Designing a minibinder for a VOC domain-containing protein

How can a small helical protein cover a patch of oily side chains and still satisfy the charges and backbone groups around it? That is the problem at this site on a VOC domain-containing protein, where strands, helices and loops all contribute to the surface. Every structure here, and every gain, loss or lack of change in binding, is a computational estimate rather than a measurement.

The target: MVTNVNHLHIKTADPGKTAQWFVKNLGAKIAAENRSGERVSFRLDLHGLALNVTDFIEGQKLGQHYGMEHLALDTDDIAGEVKRLKAAGARILEERQLPDGRHVCFFEGPEGVRLEVMEVLK

The starting binder, with 67 residues and two contacting helices: NKEKERLMEQAEKLYEILSAYAEEILKEEYEEYGGNDEDVEEALKRFKKQRDGYFEFLKELIESQFS

Modelled complex:
Amino acid sequence: MVTNVNHLHIKTADPGKTAQWFVKNLGAKIAAENRSGERVSFRLDLHGLALNVTDFIEGQKLGQHYGMEHLALDTDDIAGEVKRLKAAGARILEERQLPDGRHVCFFEGPEGVRLEVMEVLK
Amino acid sequence: NKEKERLMEQAEKLYEILSAYAEEILKEEYEEYGGNDEDVEEALKRFKKQRDGYFEFLKELIESQFS
């Protein structure tokens, strides 16, 4: 079963400005800030909801699709969820294993939105 | 029931957050930084459809897995 919203990923031209808007207006806290070359990213905690705020997607033109990059959901049964998604005819975009051993599956939802289901390690 | 209600609350909170972001930040960023070749109103319309797509998916998923 899906057990939780893991995080929301937002792509924006100005991650710092966007992060500060969430802090000021919605009471978010900055949990992490990363700068690597020209890349900037923030991880926010919005009352228990994790937000990833970045200005980059590797291999894509930055700024073409501001807004929602993807929504990630936790599952206690990744194999079952992936099987259900395939049986329902969902378009599977990527299945892989993260370095920490968790399996993930990216798929397409309504309106072409990108979704991710993530295994919860026990 | 408690888990269904908690997940529905997360879905509703996500909808509110995306609505606020679309109306205030995304619009301002498109006007200020340009974004892609789309004009601001088309970009906002596309984002709102994506917001609705996420909410529709979550709602249907939650209803299905607790039915």

Each step tries a substitution on the incumbent, the best design so far.

Step 1. Binder F57, in helix 2, rests against target F107, P110 and L115. How is binding affected by F57->W? Prediction: positively. Tryptophan keeps those partners and also reaches target L73. Its broader ring probably fills this nonpolar patch more fully, although a few contacts elsewhere slip away. W57 joins the incumbent.

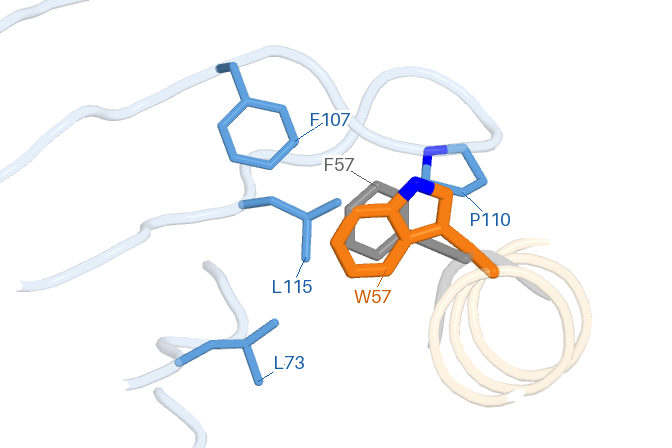
F57->W beside target L73, F107, P110 and L115, with the old side chain gray, the new one orange and target residues blue. The close-ups each come from a single predicted structure, whose polar contacts are dashed; some don't hold up in repeat predictions, and the text doesn't count them.

Step 2. Binder N36, in a loop, touches and hydrogen-bonds to target H65. If N36->L were the only difference from the incumbent, would binding remain the same? Prediction: yes, roughly. Leucine makes no lasting contact with the target, so the original hydrogen bond seems to contribute little. N36 stays.

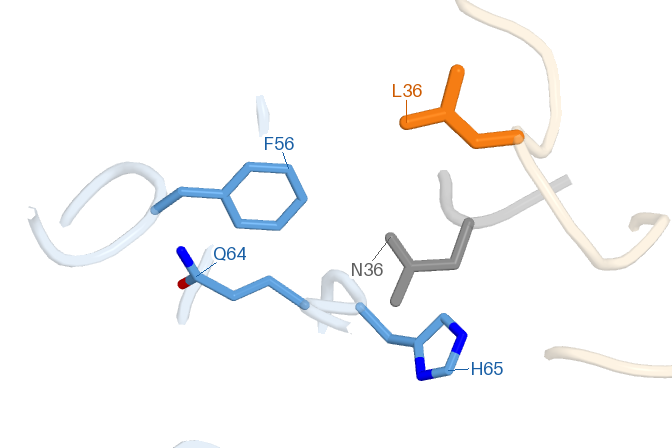
N36->L with target F56, Q64 and H65.

Step 3. Binder E29, in helix 1, hydrogen-bonds to target T12 and the backbone of A13, and touches Y66. What does E29->A do to binding? Prediction: it weakens binding. Alanine holds none of these partners, probably because it has neither the reach nor the hydrogen-bond acceptors. We keep E29.

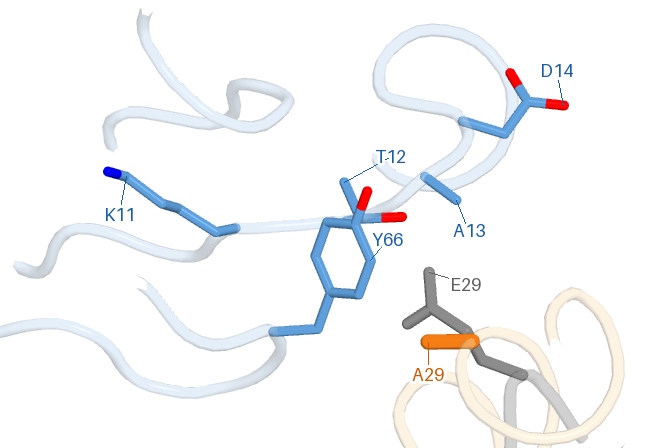
E29->A with target K11, T12, A13, D14 and Y66.

Step 4. Binder E32, further along helix 1, forms a salt bridge with target K17. How is binding affected by E32->W? Prediction: negatively. Tryptophan gives up the charge pair and finds no stable contact in return. The lysine apparently favors an opposite charge over a large ring, and E32 stays.

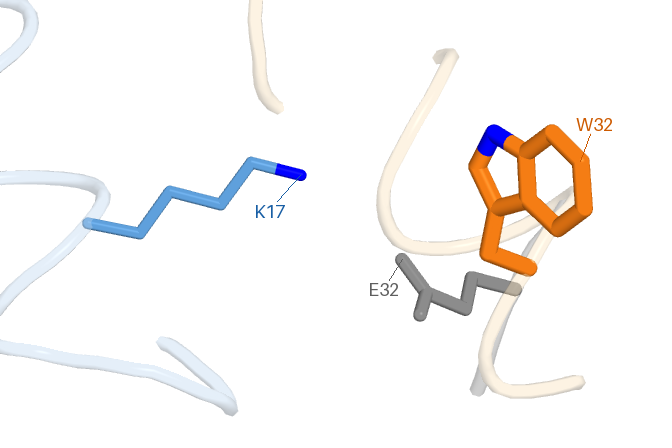
E32->W with target K17.

Step 5. Binder L14, in helix 1, nestles among target V5, L8, L49 and L71. If L14->D were the only difference, would binding remain the same? Prediction: no, it would fall sharply. The variant has no reliable modelled placement on the target. The likely cause is the cost of stripping water from a carboxylate and burying it among hydrocarbons. L14 is retained.

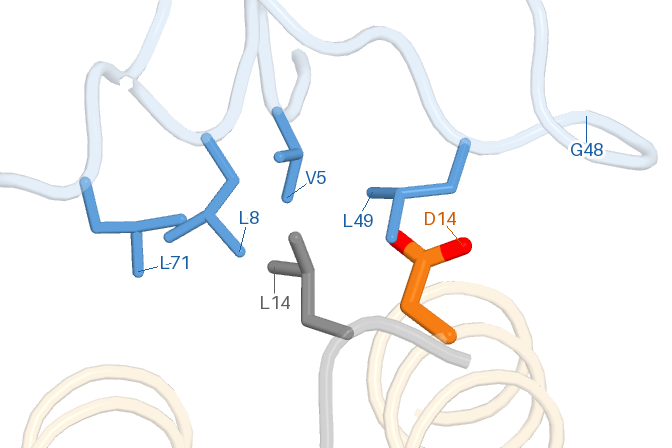
L14->D with target V5, L8, G48, L49 and L71.

Step 6. Return to binder E29, with its hydrogen bonds to target T12 and A13. What does E29->M do to binding? Prediction: it weakens binding. Methionine has comparable length but settles on no target residue. Taken with alanine, this suggests that the carboxylate matters and reach alone is insufficient. E29 stays again.

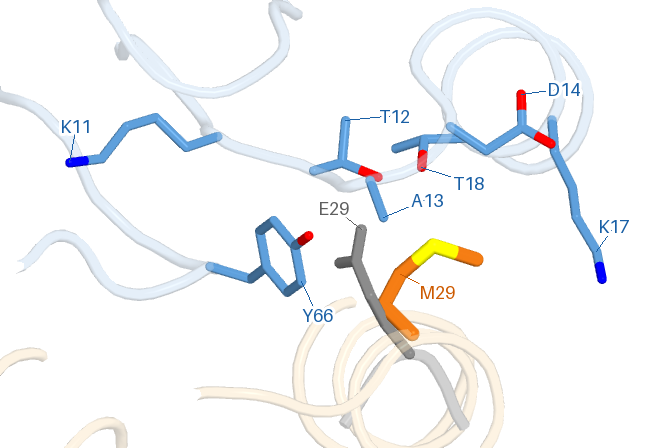
E29->M with target K11, T12, A13, D14, K17, T18 and Y66.

Step 7. Binder Q50, in helix 2, lies against target E111 and V113. How is binding affected by Q50->Y? Prediction: negatively. Tyrosine touches the same residues, so the contacts do not explain the loss. A rigid ring may fit less comfortably than a flexible amide. We keep Q50.

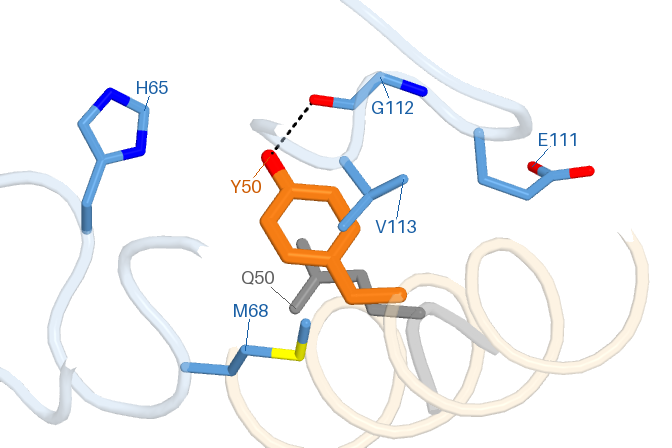
Q50->Y with target H65, M68, E111, G112 and V113.

Step 8. Binder K49, next door, touches target E111. If K49->A were the only difference, would binding remain the same? Prediction: yes, essentially. Alanine still meets E111, suggesting that the lysine's length and charge add little. The incumbent is unchanged.

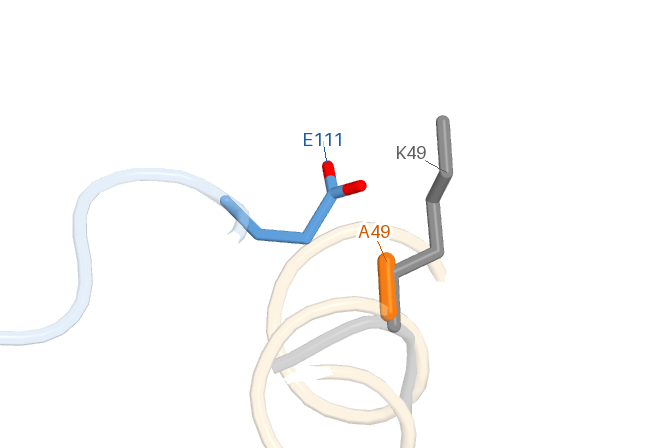
K49->A with target E111.

Step 9. Binder Q65, near the end of helix 2, touches target M1 and V2 and hydrogen-bonds to the V2 backbone. What does Q65->K do to binding? Prediction: it weakens binding greatly. Lysine still touches both residues, but the hydrogen bond disappears. That loss, perhaps compounded by placing a positive charge near target R84, may account for the drop. Q65 stays.

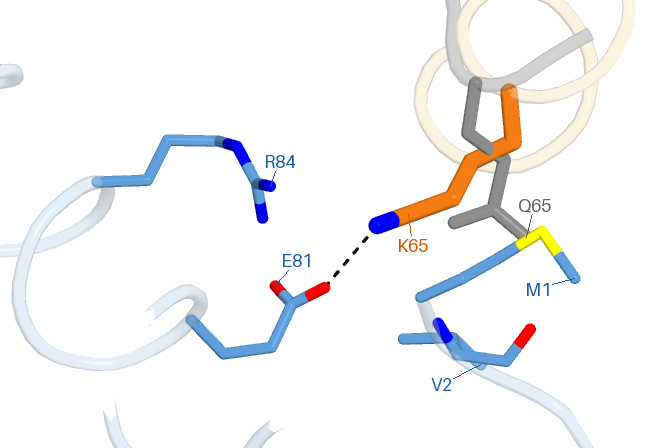
Q65->K with target M1, V2, E81 and R84.

Step 10. Binder L18, in helix 1, sits against target L8 and M68. How is binding affected by L18->W? Prediction: negatively. Tryptophan retains both and adds target G67, so touching more does not guarantee fitting better. The ring may crowd a space suited to leucine. L18 remains.

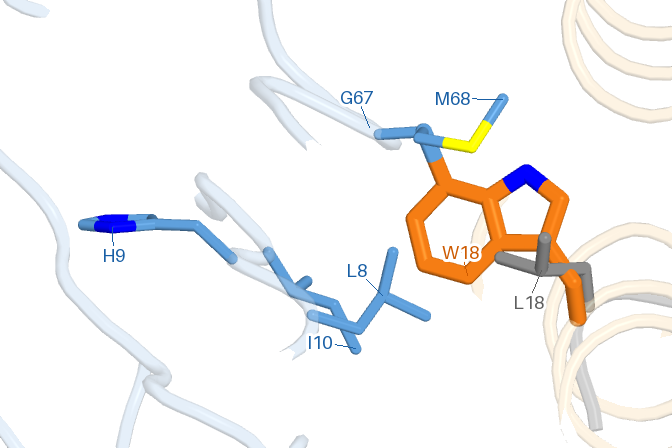
L18->W with target L8, H9, I10, G67 and M68.

Step 11. Binder L7, early in helix 1, leans on target N4. If L7->E were the only difference, would binding remain the same? Prediction: no, it would decrease steeply. No dependable bound arrangement emerges. The modest original contact hardly explains this; possibly leucine also supports the binder's own fold, or a charge is poorly tolerated here. We keep L7.

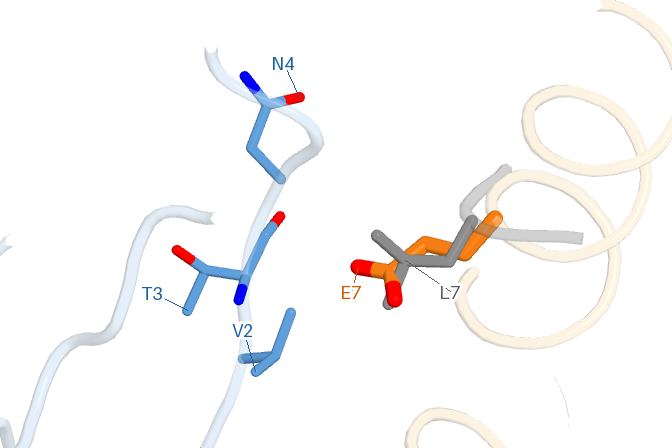
L7->E, overlaid on the incumbent's pose, with target V2, T3 and N4.

Step 12. Binder I25, in helix 1, touches target W21. What does I25->A do to binding? Prediction: it strengthens binding. Alanine still meets the tryptophan, and binder Y21 now does too, while binder I17 loses target F22. Removing a branched side chain may let the helix settle better, and alanine also favors helical structure. A25 is carried forward.

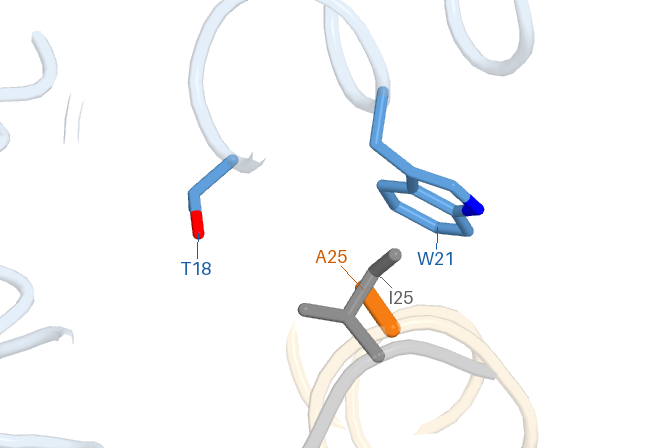
I25->A with target T18 and W21.

Step 13. Consider binder K49 again, still beside target E111. How is binding affected by K49->R? Prediction: it isn't, really. Arginine forms a salt bridge with E111, yet brings no clear benefit. As with alanine, the result suggests a tolerant position, perhaps because water competes for these charges. K49 stays.

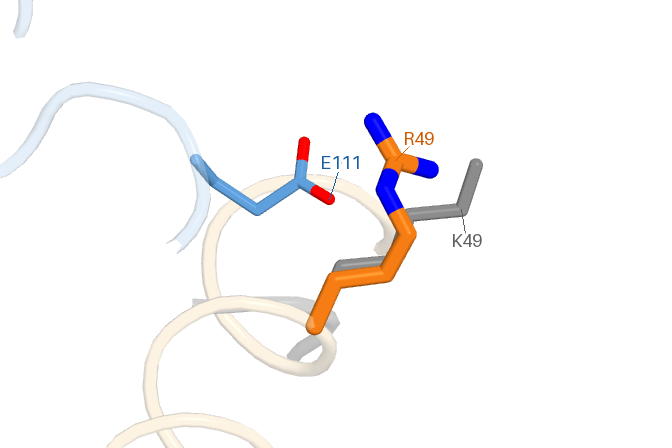
K49->R with target E111.

Step 14. Binder Y21, in helix 1, lies among target I10, T18, W21 and F22. If Y21->F were the only difference, would binding remain the same? Prediction: yes, more or less. Phenylalanine keeps all those neighbors, so the ring seems to do the work and the hydroxyl looks dispensable. The incumbent keeps Y21.

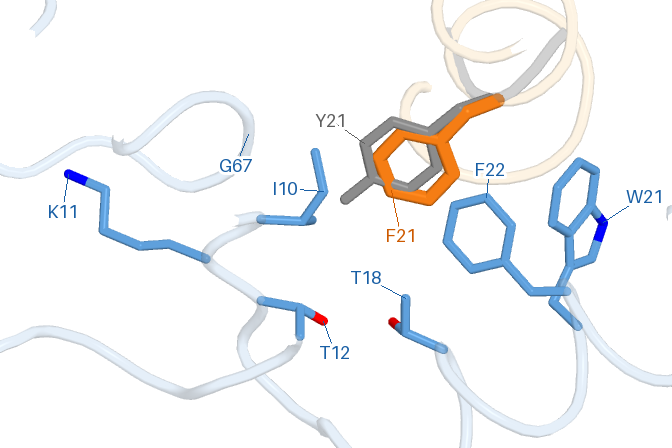
Y21->F with target I10, K11, T12, T18, W21, F22 and G67.

Step 15. Binder G53, in helix 2, only grazes target P110. What does G53->A do to binding? Prediction: it strengthens binding. The new methyl group meets target E111, and binder K49 forms a salt bridge to that residue, while binder W57 loses target F107. Given the other results at position 49, a steadier helix and a filled gap are likelier explanations than the bridge. A53 joins the incumbent.

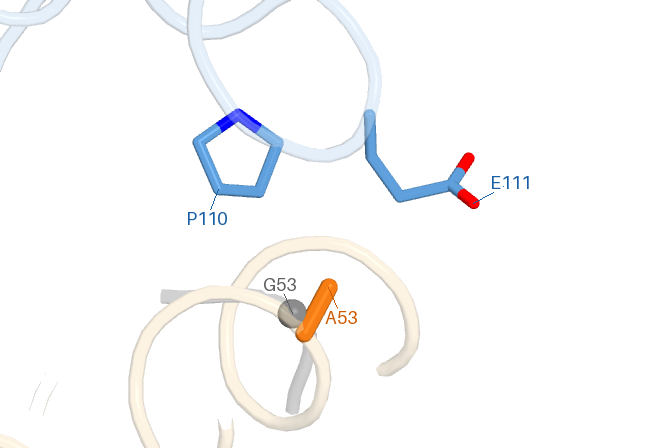
G53->A with target P110 and E111.

Step 16. Binder R46, in helix 2, touches and hydrogen-bonds to target H65. How is binding affected by R46->H? Prediction: negatively. The shorter histidine has no persistent target partner, and binder Y54 loses hydrogen bonds to the backbone of target V113 and L115. Either loss could contribute. R46 stays.

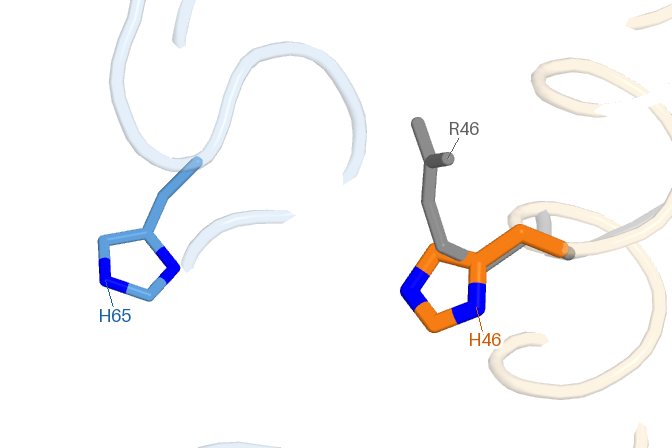
R46->H with target H65.

The best design overall carries F57->W/I25->A/G53->A and is predicted to bind far better than the starting binder.

Its sequence: NKEKERLMEQAEKLYEILSAYAEEALKEEYEEYGGNDEDVEEALKRFKKQRDAYFEWLKELIESQFS

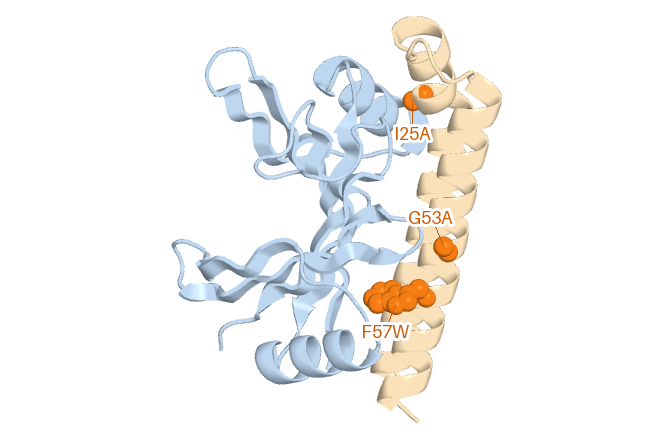
The final complex, with the target pale blue, the binder pale orange and side chains that differ from the start shown as orange spheres.

What, then, does this target want? The predictions favor a nonpolar center with carefully matched sizes. Binder L14 and L18 cover the patch around target L8, tryptophan at binder 57 reaches target L73, P110 and L115, and either tyrosine or phenylalanine at binder 21 meets target I10, W21 and F22. Binder Y54 also lies against the target's strands and hydrogen-bonds to their backbone, though no substitution tests it. At binder 25 and 53, alanine is preferred to the original isoleucine and glycine.

Around that center, the predictions favor specific polar partners: binder E29 for target T12 and A13, binder E32 for target K17, binder R46 for target H65, and binder Q65 for the backbone of target V2. Binder positions 36 and 49 appear more forgiving. The substitutions most to avoid are acids in place of binder L7 or L14 and lysine at 65, followed by large rings at 18, 32 or 50 and the loss of the carboxylate at 29 or the arginine at 46.